# Tuning a minibinder against bis(5'-nucleosyl)-tetraphosphatase

The target is bis(5'-nucleosyl)-tetraphosphatase [asymmetrical].

Target sequence: MPEIREKSCGIVLVNRGENDDSEVKFLLLHYPQGHFDFAKGHIEAGETELETAARELQEETGISEIEFYEGFREKISYQFRYEGKMIYKDVYFFIAETHETNVVLSHEHQGSGWFAYEEARKKITFDQSRKVLEKAHEYLVK

Starting binder: DELSESSKKILEILNKIIDPLNALYDFVEKEKKKAKGKNKKKFRRMLKDIDSARMFVSEAMAKQ

Folding the sequences together gives this model.
Amino acid sequence: MPEIREKSCGIVLVNRGENDDSEVKFLLLHYPQGHFDFAKGHIEAGETELETAARELQEETGISEIEFYEGFREKISYQFRYEGKMIYKDVYFFIAETHETNVVLSHEHQGSGWFAYEEARKKITFDQSRKVLEKAHEYLVK
Amino acid sequence: DELSESSKKILEILNKIIDPLNALYDFVEKEKKKAKGKNKKKFRRMLKDIDSARMFVSEAMAKQ
């Protein structure tokens, strides 16, 4: 069966606060459809995965001052059947840190927030995105 | 298979919903490739919305 691959990249964006003992906060966007999720979007021709993730974050939130962490790359995946083809939709997530906490949302989002891990886990709508958060938390507490 | 009659009907309907979403995705992606500037950015956003819809349907199907 012929296959089509769709690829997006996103960011688990964290803020560690001004103090070393501040609780790590995760950025979630409240999408127009009513769900909470990370910033993400489609890879464009000529972009690297990290360039895609950073561009989509900037477009959705205005945040551009970030530092990617090494060694975290997690995938979520969906499969669809369409006109005798298999469509594989993959979204690759990275972790980045920012000190720029002020969010300027695109006009389509209902809101955003910085949440501690347990609240973020409860707010995330899609199971696969929640698993990405869980893996990011495991990465951060090592 | 232990799927209820309700679950089978729900899955059948959800499968019919996903097809036009995929068709819309394909069309908007083609329009995005032709577009420039502000219009390209708008089509990029539309693809994200279509993806969110496909993710909702996919998650609903998985719960059956």

All structures and binding changes described here were predicted by computer, and none was measured in the lab.

## Round 1

The starting binder received three swaps: Lys41 to Asn, Arg44 to Ile and Leu47 to His. Lys41 had grazed the target's Glu59, Arg44 had formed salt bridges with its Glu44 and Glu59, and Leu47 had rested against its His42.

The variant came out behind in the prediction and was dropped. It had no reliable docking position. Removing two positive charges beside an acidic patch may have hurt, but no swap was isolated.

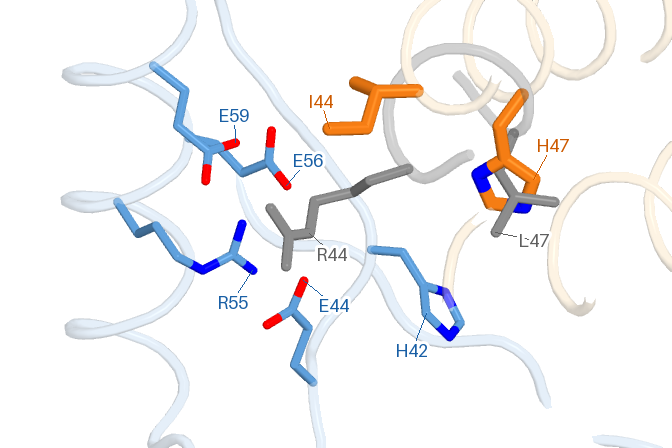
Arg44 to Ile and Leu47 to His near the target's His42, Glu44 and Glu59, with old side chains gray, new ones orange and target residues blue. The close-ups each come from a single predicted structure, whose polar contacts are dashed; the text follows the consensus of the predictions, so the two can differ.

## Round 2

Again from the start, the swaps were Asn22 to Ile, Lys41 to Arg and Ser52 to Asp. On the target, Asn22 had touched Tyr82 and Ile87, Lys41 had skimmed Glu59, and Ser52 had hydrogen-bonded to His35.

Together they were predicted to boost binding, and this design became the current lead. Ile22 added contact with the target's Phe80, while Arg41 remained peripheral. Asp52 kept the hydrogen bond and gained a salt bridge to the target's Lys40, despite lying near its Asp37. Both the nonpolar packing and the new charge pair plausibly helped.

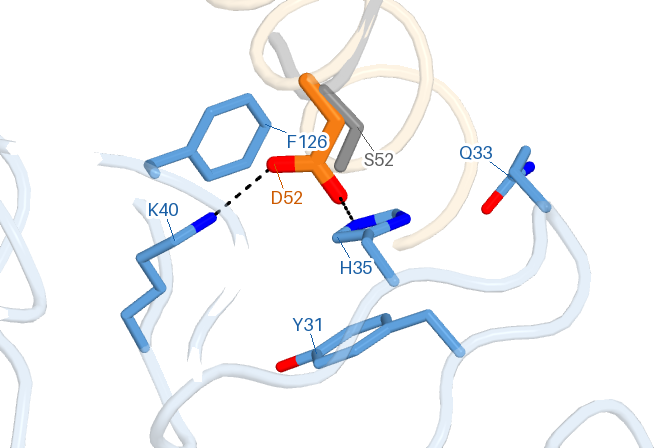
Ser52 to Asp, with the target's His35 and Lys40.

## Round 3

Arg54 to Ile, Met55 to Phe and Glu59 to Tyr altered the binder's second helix. Arg54 had paired with the target's Glu6 and leaned on Phe80, while Met55 had contacted its Tyr78 and Phe126. Glu59 had touched the target's Phe126 and hydrogen-bonded to the Asp127 backbone.

This design fell far behind the current lead in the prediction, with no dependable placement. Two new rings may have crowded an already aromatic surface.

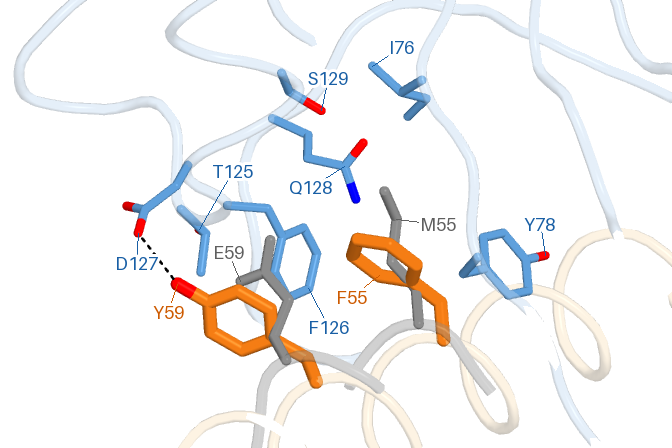
Glu59 to Tyr and Met55 to Phe beside the target's Tyr78, Phe126 and Asp127.

## Round 4

The swaps were Lys32 to Tyr, Lys48 to His and Phe56 to Gln. Lys32 had formed a salt bridge with the target's Glu44, and Lys48 with its Glu56 and Glu60. Phe56 had lain against the target's His35, Thr125 and Phe126.

The set was predicted to diminish binding and was discarded. Tyr32 made a hydrogen bond to the target's Glu44, His48 only brushed the acids, and Gln56 retained just Phe126. Lost charge pairs and thinner packing could each have contributed.

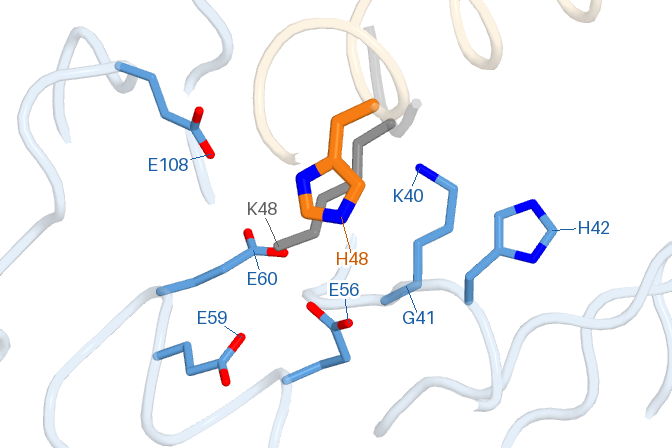
Lys48 to His near the target's Glu56 and Glu60.

## Round 5

Arg45 to Leu replaced a side chain in faint contact with the target's Glu60, Ser106 and Glu108. Asp49 to Gln replaced one hydrogen-bonded to its Gln33.

The prediction was essentially level, so the current lead stayed. Leu45 settled against the target's Glu108, and Gln49 hardly reached Gln33. Neither original contact seemed essential.

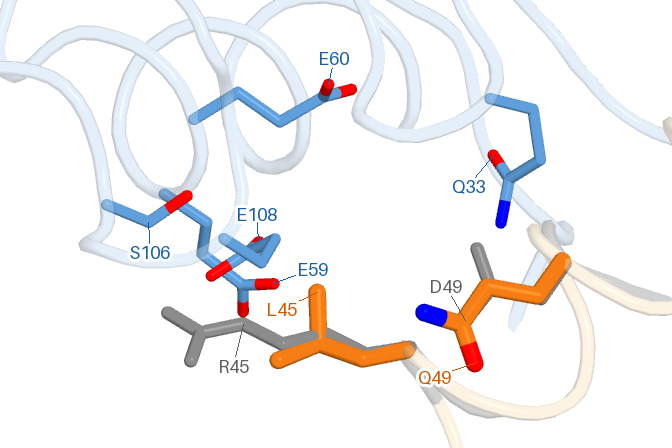
Arg45 to Leu and Asp49 to Gln, with the target's Gln33 and Glu108.

## Round 6

Asp19 to Asn accompanied Glu59 to Trp. Asp19 had rested on the target's Tyr82, and Glu59 had met its Phe126 and Asp127.

Predicted binding diminished sharply, and the pair was rejected. The binder could not be placed with confidence. Trp was the more drastic change, being bulky and unable to accept a backbone hydrogen bond as a carboxylate does, though it was not tested alone.

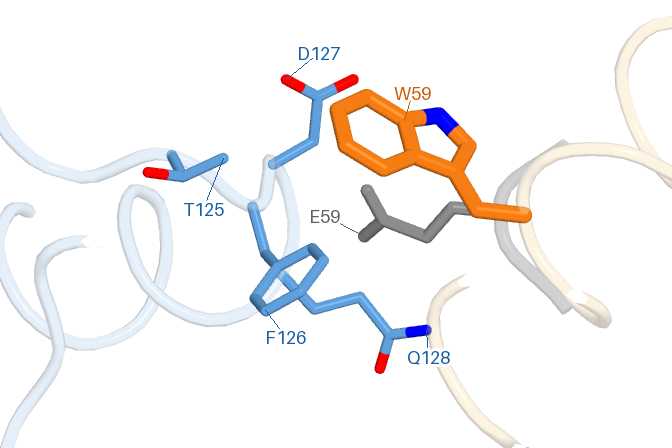
Glu59 to Trp beside the target's Phe126 and Asp127.

## Round 7

This round combined Ile22 to Met with Arg41 to Ala. Ile22 had packed against the target's Phe80, Tyr82 and Ile87, whereas Arg41 had only skimmed its Glu59.

The variant came out about even in the prediction and was not adopted. Met22 covered the same three residues, and Ala41 made no lasting contact. The nonpolar patch apparently accepted either side chain.

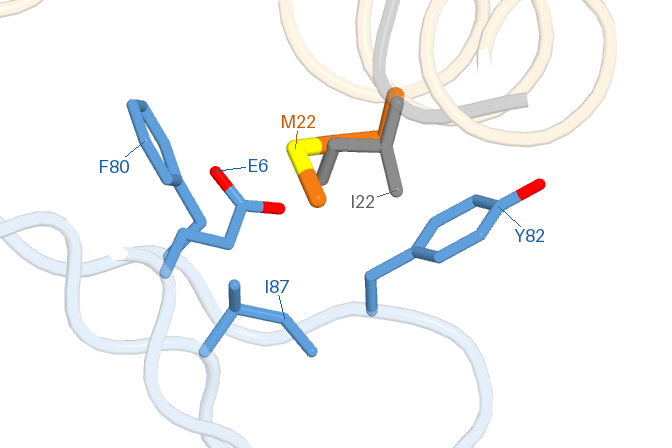
Ile22 to Met against the target's Phe80, Tyr82 and Ile87.

## Round 8

Two binder charges were reversed, by Lys40 to Glu and Glu59 to Lys. Lys40 had grazed the target's Glu44, and Glu59 had bonded to the backbone of its Asp127 while sitting near that residue's negative charge.

The design came out far behind in the prediction, without a trustworthy pose, and was dropped. Lysine might seem a natural partner for aspartate, but it cannot accept a hydrogen bond from a backbone NH. That may have mattered more, although the other swap also put an acid near an acid.

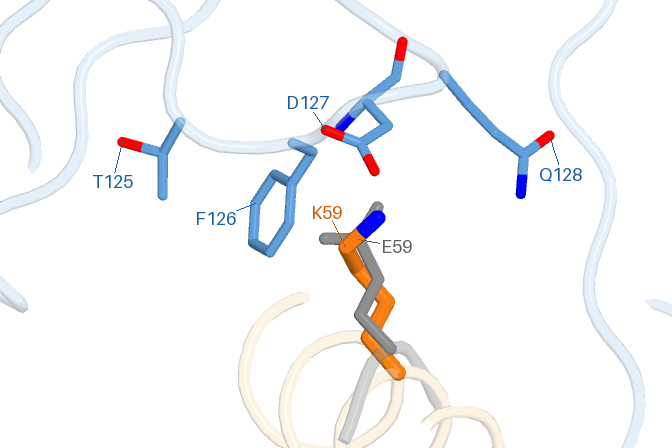
Glu59 to Lys near the target's Asp127 and Gln128.

## Round 9

The swaps were Ala23 to Pro and Lys48 to Arg. Ala23 had just reached the target's Tyr82, while Lys48 had touched its Gly41 and paired with Glu56 and Glu60.

This pair came out ahead in the prediction and entered the current lead. Pro23 packed against the target's Tyr82. Arg48 kept the Glu60 salt bridge and lay against the target's Tyr31, and the binder's Tyr25 gained a hydrogen bond to the target's Lys89. Closer packing at either swapped site could explain the gain.

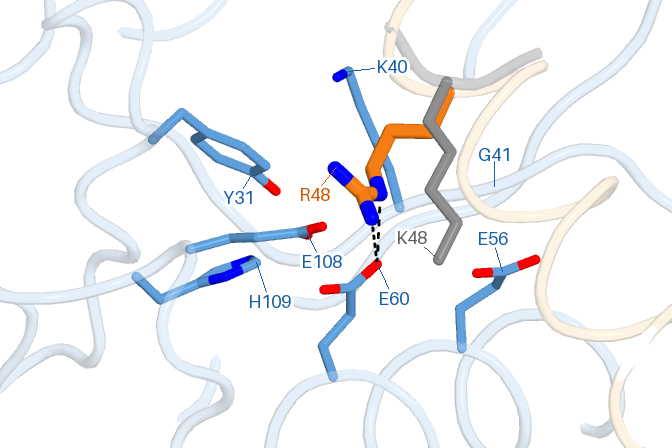
Lys48 to Arg among the target's Tyr31, Glu56 and Glu60.

## Round 10

Arg41 to Ala was joined by Met55 to Tyr. Arg41 by now rested on the target's Glu59, and Met55 on its Tyr78 and Phe126.

The swaps were predicted to diminish binding greatly and were not kept. Ala41 lost contact. Tyr55 retained both aromatic neighbors and bonded to the target's Gln128 backbone, but the binder's Glu59 stopped packing on Asp127. Since Ala41 had been tolerated in round 7, the larger ring was the likelier cause.

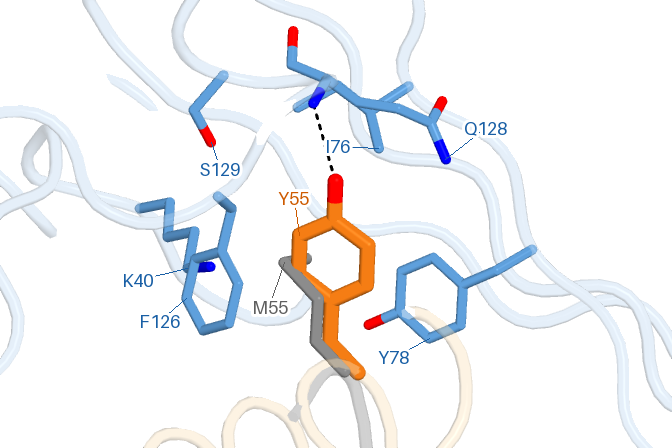
Met55 to Tyr with the target's Tyr78, Phe126 and Gln128.

## Round 11

This variant carried Arg48 to Lys, Met55 to Glu and Met61 to Ala. Arg48 had engaged the target's Tyr31 and Glu60, Met55 had touched its Tyr78 and Phe126, and Met61 had no consistent partner.

The current lead stayed far ahead in the prediction. Lys48 resumed its earlier contacts, and Ala61 made none. Glu55 bonded to the target's Lys40 and Tyr78 but sat near its Asp37. Placing a charge among aromatic rings probably cost more than those bonds returned, and undoing Arg48 may have added to the loss.

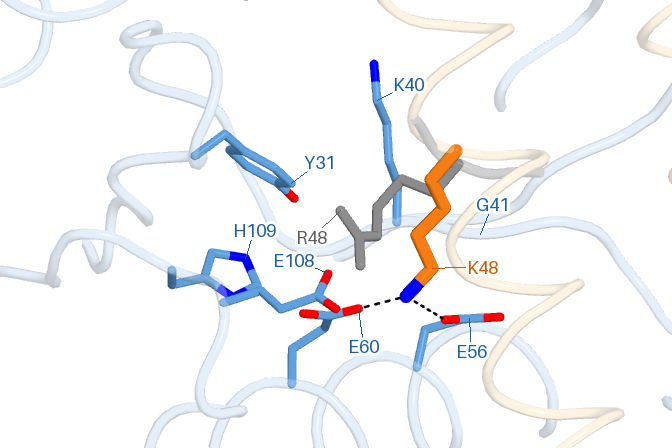
Arg48 to Lys near the target's Tyr31, Glu56 and Glu60.

## Round 12

Lys32 to Asn and Arg54 to Met replaced residues that had formed salt bridges with the target's Glu44 and Glu6, respectively. Arg54 had also touched the target's Phe80, close to the positive Lys89.

Predicted binding hardly moved, and the current lead was retained. Asn32 hydrogen-bonded to the target's Glu44, while Met54 packed on its Phe80 and Lys89. Relief from repulsion may have offset the lost Glu6 pairing.

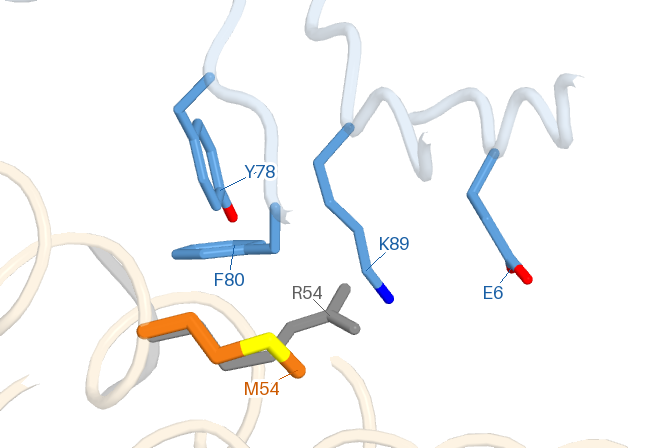
Arg54 to Met with the target's Glu6, Phe80 and Lys89.

## Round 13

Arg44 to Ile came with Ser58 to Thr. Arg44 had bridged the target's Glu44 and Glu59 and leaned on its Arg55, and Ser58 had touched its Tyr78.

The prediction put this variant behind, so it was set aside. Thr58 preserved its contact, but Ile44 scarcely reached the acids. As in round 1, the missing arginine salt bridges were a likely cause.

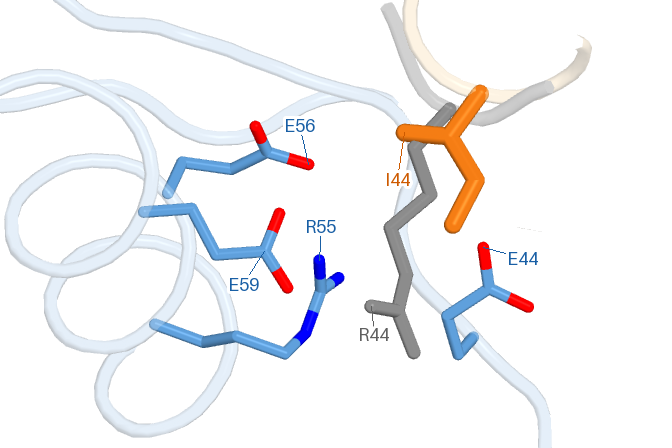
Arg44 to Ile near the target's Glu44, Arg55 and Glu59.

## Round 14

The swaps were Arg41 to Asn and Arg44 to Glu. Both arginines had contacted the target's Glu59, and Arg44 had also paired with its Glu44.

A large drop in binding was predicted, and neither swap was kept. Asn41 had no stable partner, while the binder's new glutamate faced the target's Glu44 and Glu56. Attraction had apparently become repulsion.

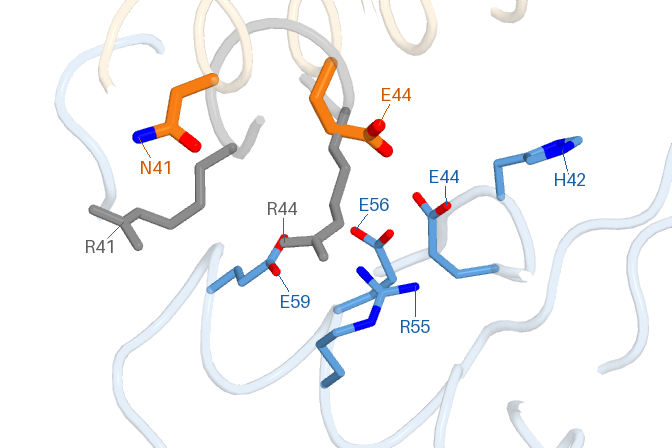
Arg44 to Glu and Arg41 to Asn, with the target's Glu44, Glu56 and Glu59.

## Round 15

Arg44 to Tyr changed the partner of the target's Glu44 and Glu59. Phe56 to Arg changed the residue lying on its His35, Thr125 and Phe126.

The design landed far behind in the prediction and was rejected. No convincing bound arrangement emerged. Putting a ring among acids and a charge against rings may have mismatched both sites.

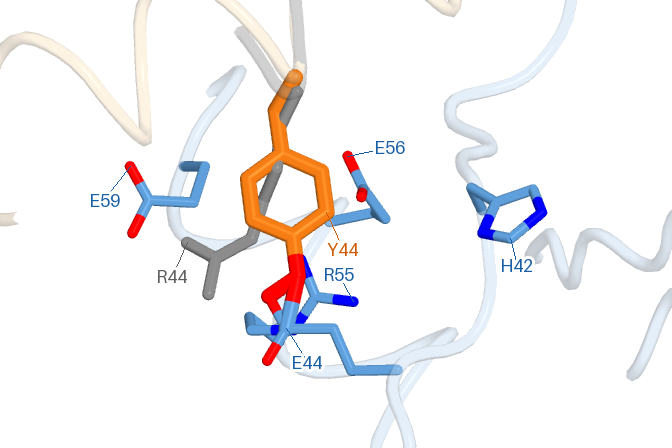
Arg44 to Tyr near the target's Glu44, Arg55 and Glu59.

## Round 16

Asp19 to Met was paired with Arg54 to Tyr. Asp19 had brushed the target's Arg81 and Tyr82, and Arg54 had met its Glu6 and Phe80.

These swaps were predicted to diminish binding, leaving the current lead in place. Met19 packed on the target's Tyr82, and Tyr54 on its Tyr78, Phe80 and Lys89. The Glu6 salt bridge vanished, but it had also vanished harmlessly in round 12, so the contacts did not clearly explain the decline.

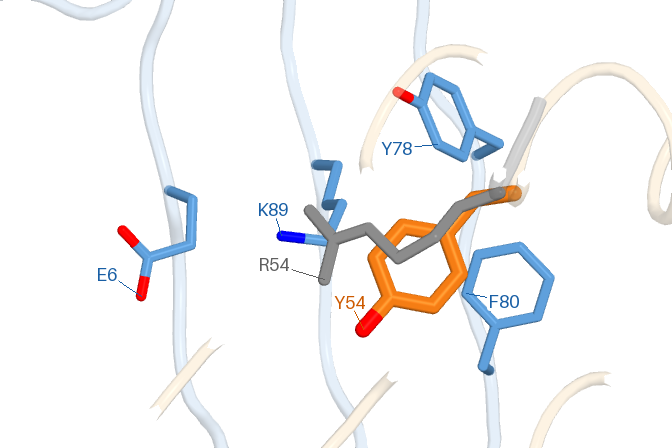
Arg54 to Tyr with the target's Glu6, Tyr78, Phe80 and Lys89.

## Round 17

The swaps were Tyr25 to Phe and Arg45 to Lys. Tyr25 had packed on the target's Glu6 and His42 and hydrogen-bonded to His42 and Lys89. Arg45 had paired with its Glu108.

The variant came out ahead in the prediction and became the current lead. Phe25 kept the packing without the hydrogen bonds, and Lys45 only grazed the target's Glu108. These losses did not explain the gain, though a partly buried hydroxyl can cost more in shed water than its bonds repay.

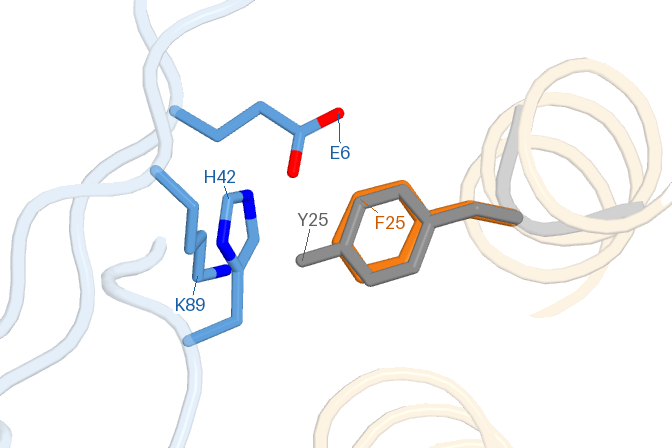
Tyr25 to Phe beside the target's Glu6, His42 and Lys89.

## Round 18

Ile22 to Met was tried with Asp49 to Tyr. Ile22 had covered the target's Phe80, Tyr82 and Ile87, and Asp49 had lightly touched its Gln33.

Predicted binding diminished, and the pair was discarded. Met22 held the same contacts and Tyr49 packed on the target's Gln33, while the binder's Phe56 lost touch with Thr125. Met22 had been tolerated in round 7, so suspicion fell tentatively on the bulky tyrosine.

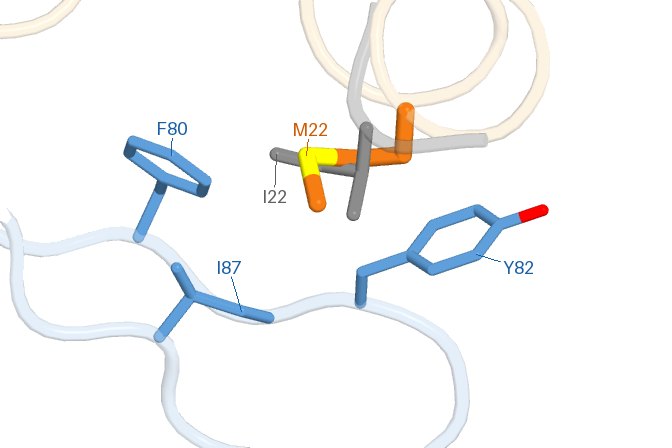
Ile22 to Met with the target's Phe80, Tyr82 and Ile87.

## Round 19

Ile18 to Met and Ser58 to Val changed residues resting on the target's Phe80 and Tyr78, respectively.

The prediction showed no real difference, and the current lead stood. Both new side chains kept their partners, suggesting some latitude at these sites.

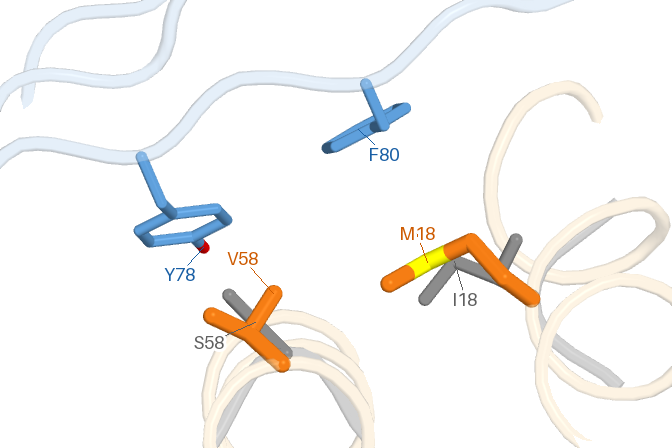
Ser58 to Val and Ile18 to Met against the target's Tyr78 and Phe80.

## The best design and what the target wants

The round 17 design was the best overall, far ahead of the start in the prediction and with a confidently modelled interface. It carried Asn22 to Ile, Ala23 to Pro, Tyr25 to Phe, Lys41 to Arg, Arg45 to Lys, Lys48 to Arg and Ser52 to Asp.

Final binder: DELSESSKKILEILNKIIDPLIPLFDFVEKEKKKAKGKNKRKFRKMLRDIDDARMFVSEAMAKQ

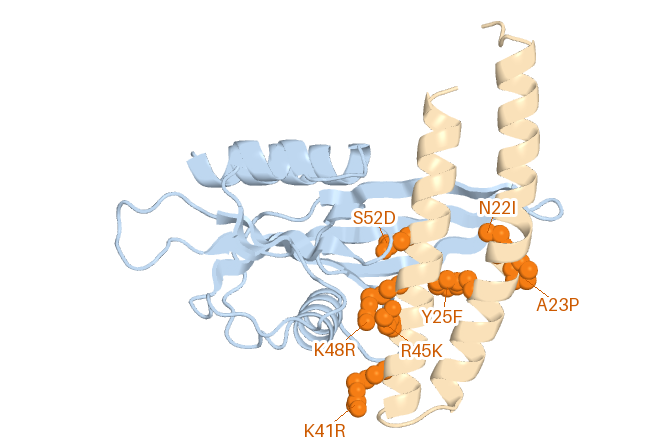
The final complex, with the target pale blue, the binder pale orange and side chains that differ from the start as orange spheres.

Because swaps came in groups, the preferences at single positions remained inferences. On the binder's first helix, the predictions favored nonpolar side chains: Ile18, Ile22 and Pro23 over the target's Phe80, Tyr82 and Ile87, and Phe25 against its Glu6 and His42.

On the second helix, they favored Arg44 and Arg48 facing the target's acidic cluster of Glu44, Glu56, Glu59 and Glu60, and Asp52 meeting its His35 and Lys40. They also favored flexible Met55 and aromatic Phe56 around the target's Phe126, with the binder's Glu59 bonding to the backbone of Asp127 and Gln128. Binder positions 18, 32, 41, 45 and 58 appeared more forgiving.

The predictions argued against a neutral or acidic residue at 44, a ring or an acid at 55, a polar residue at 56, and an aromatic or lysine at 59. More tentatively, they disfavored tyrosine at 49 and 54.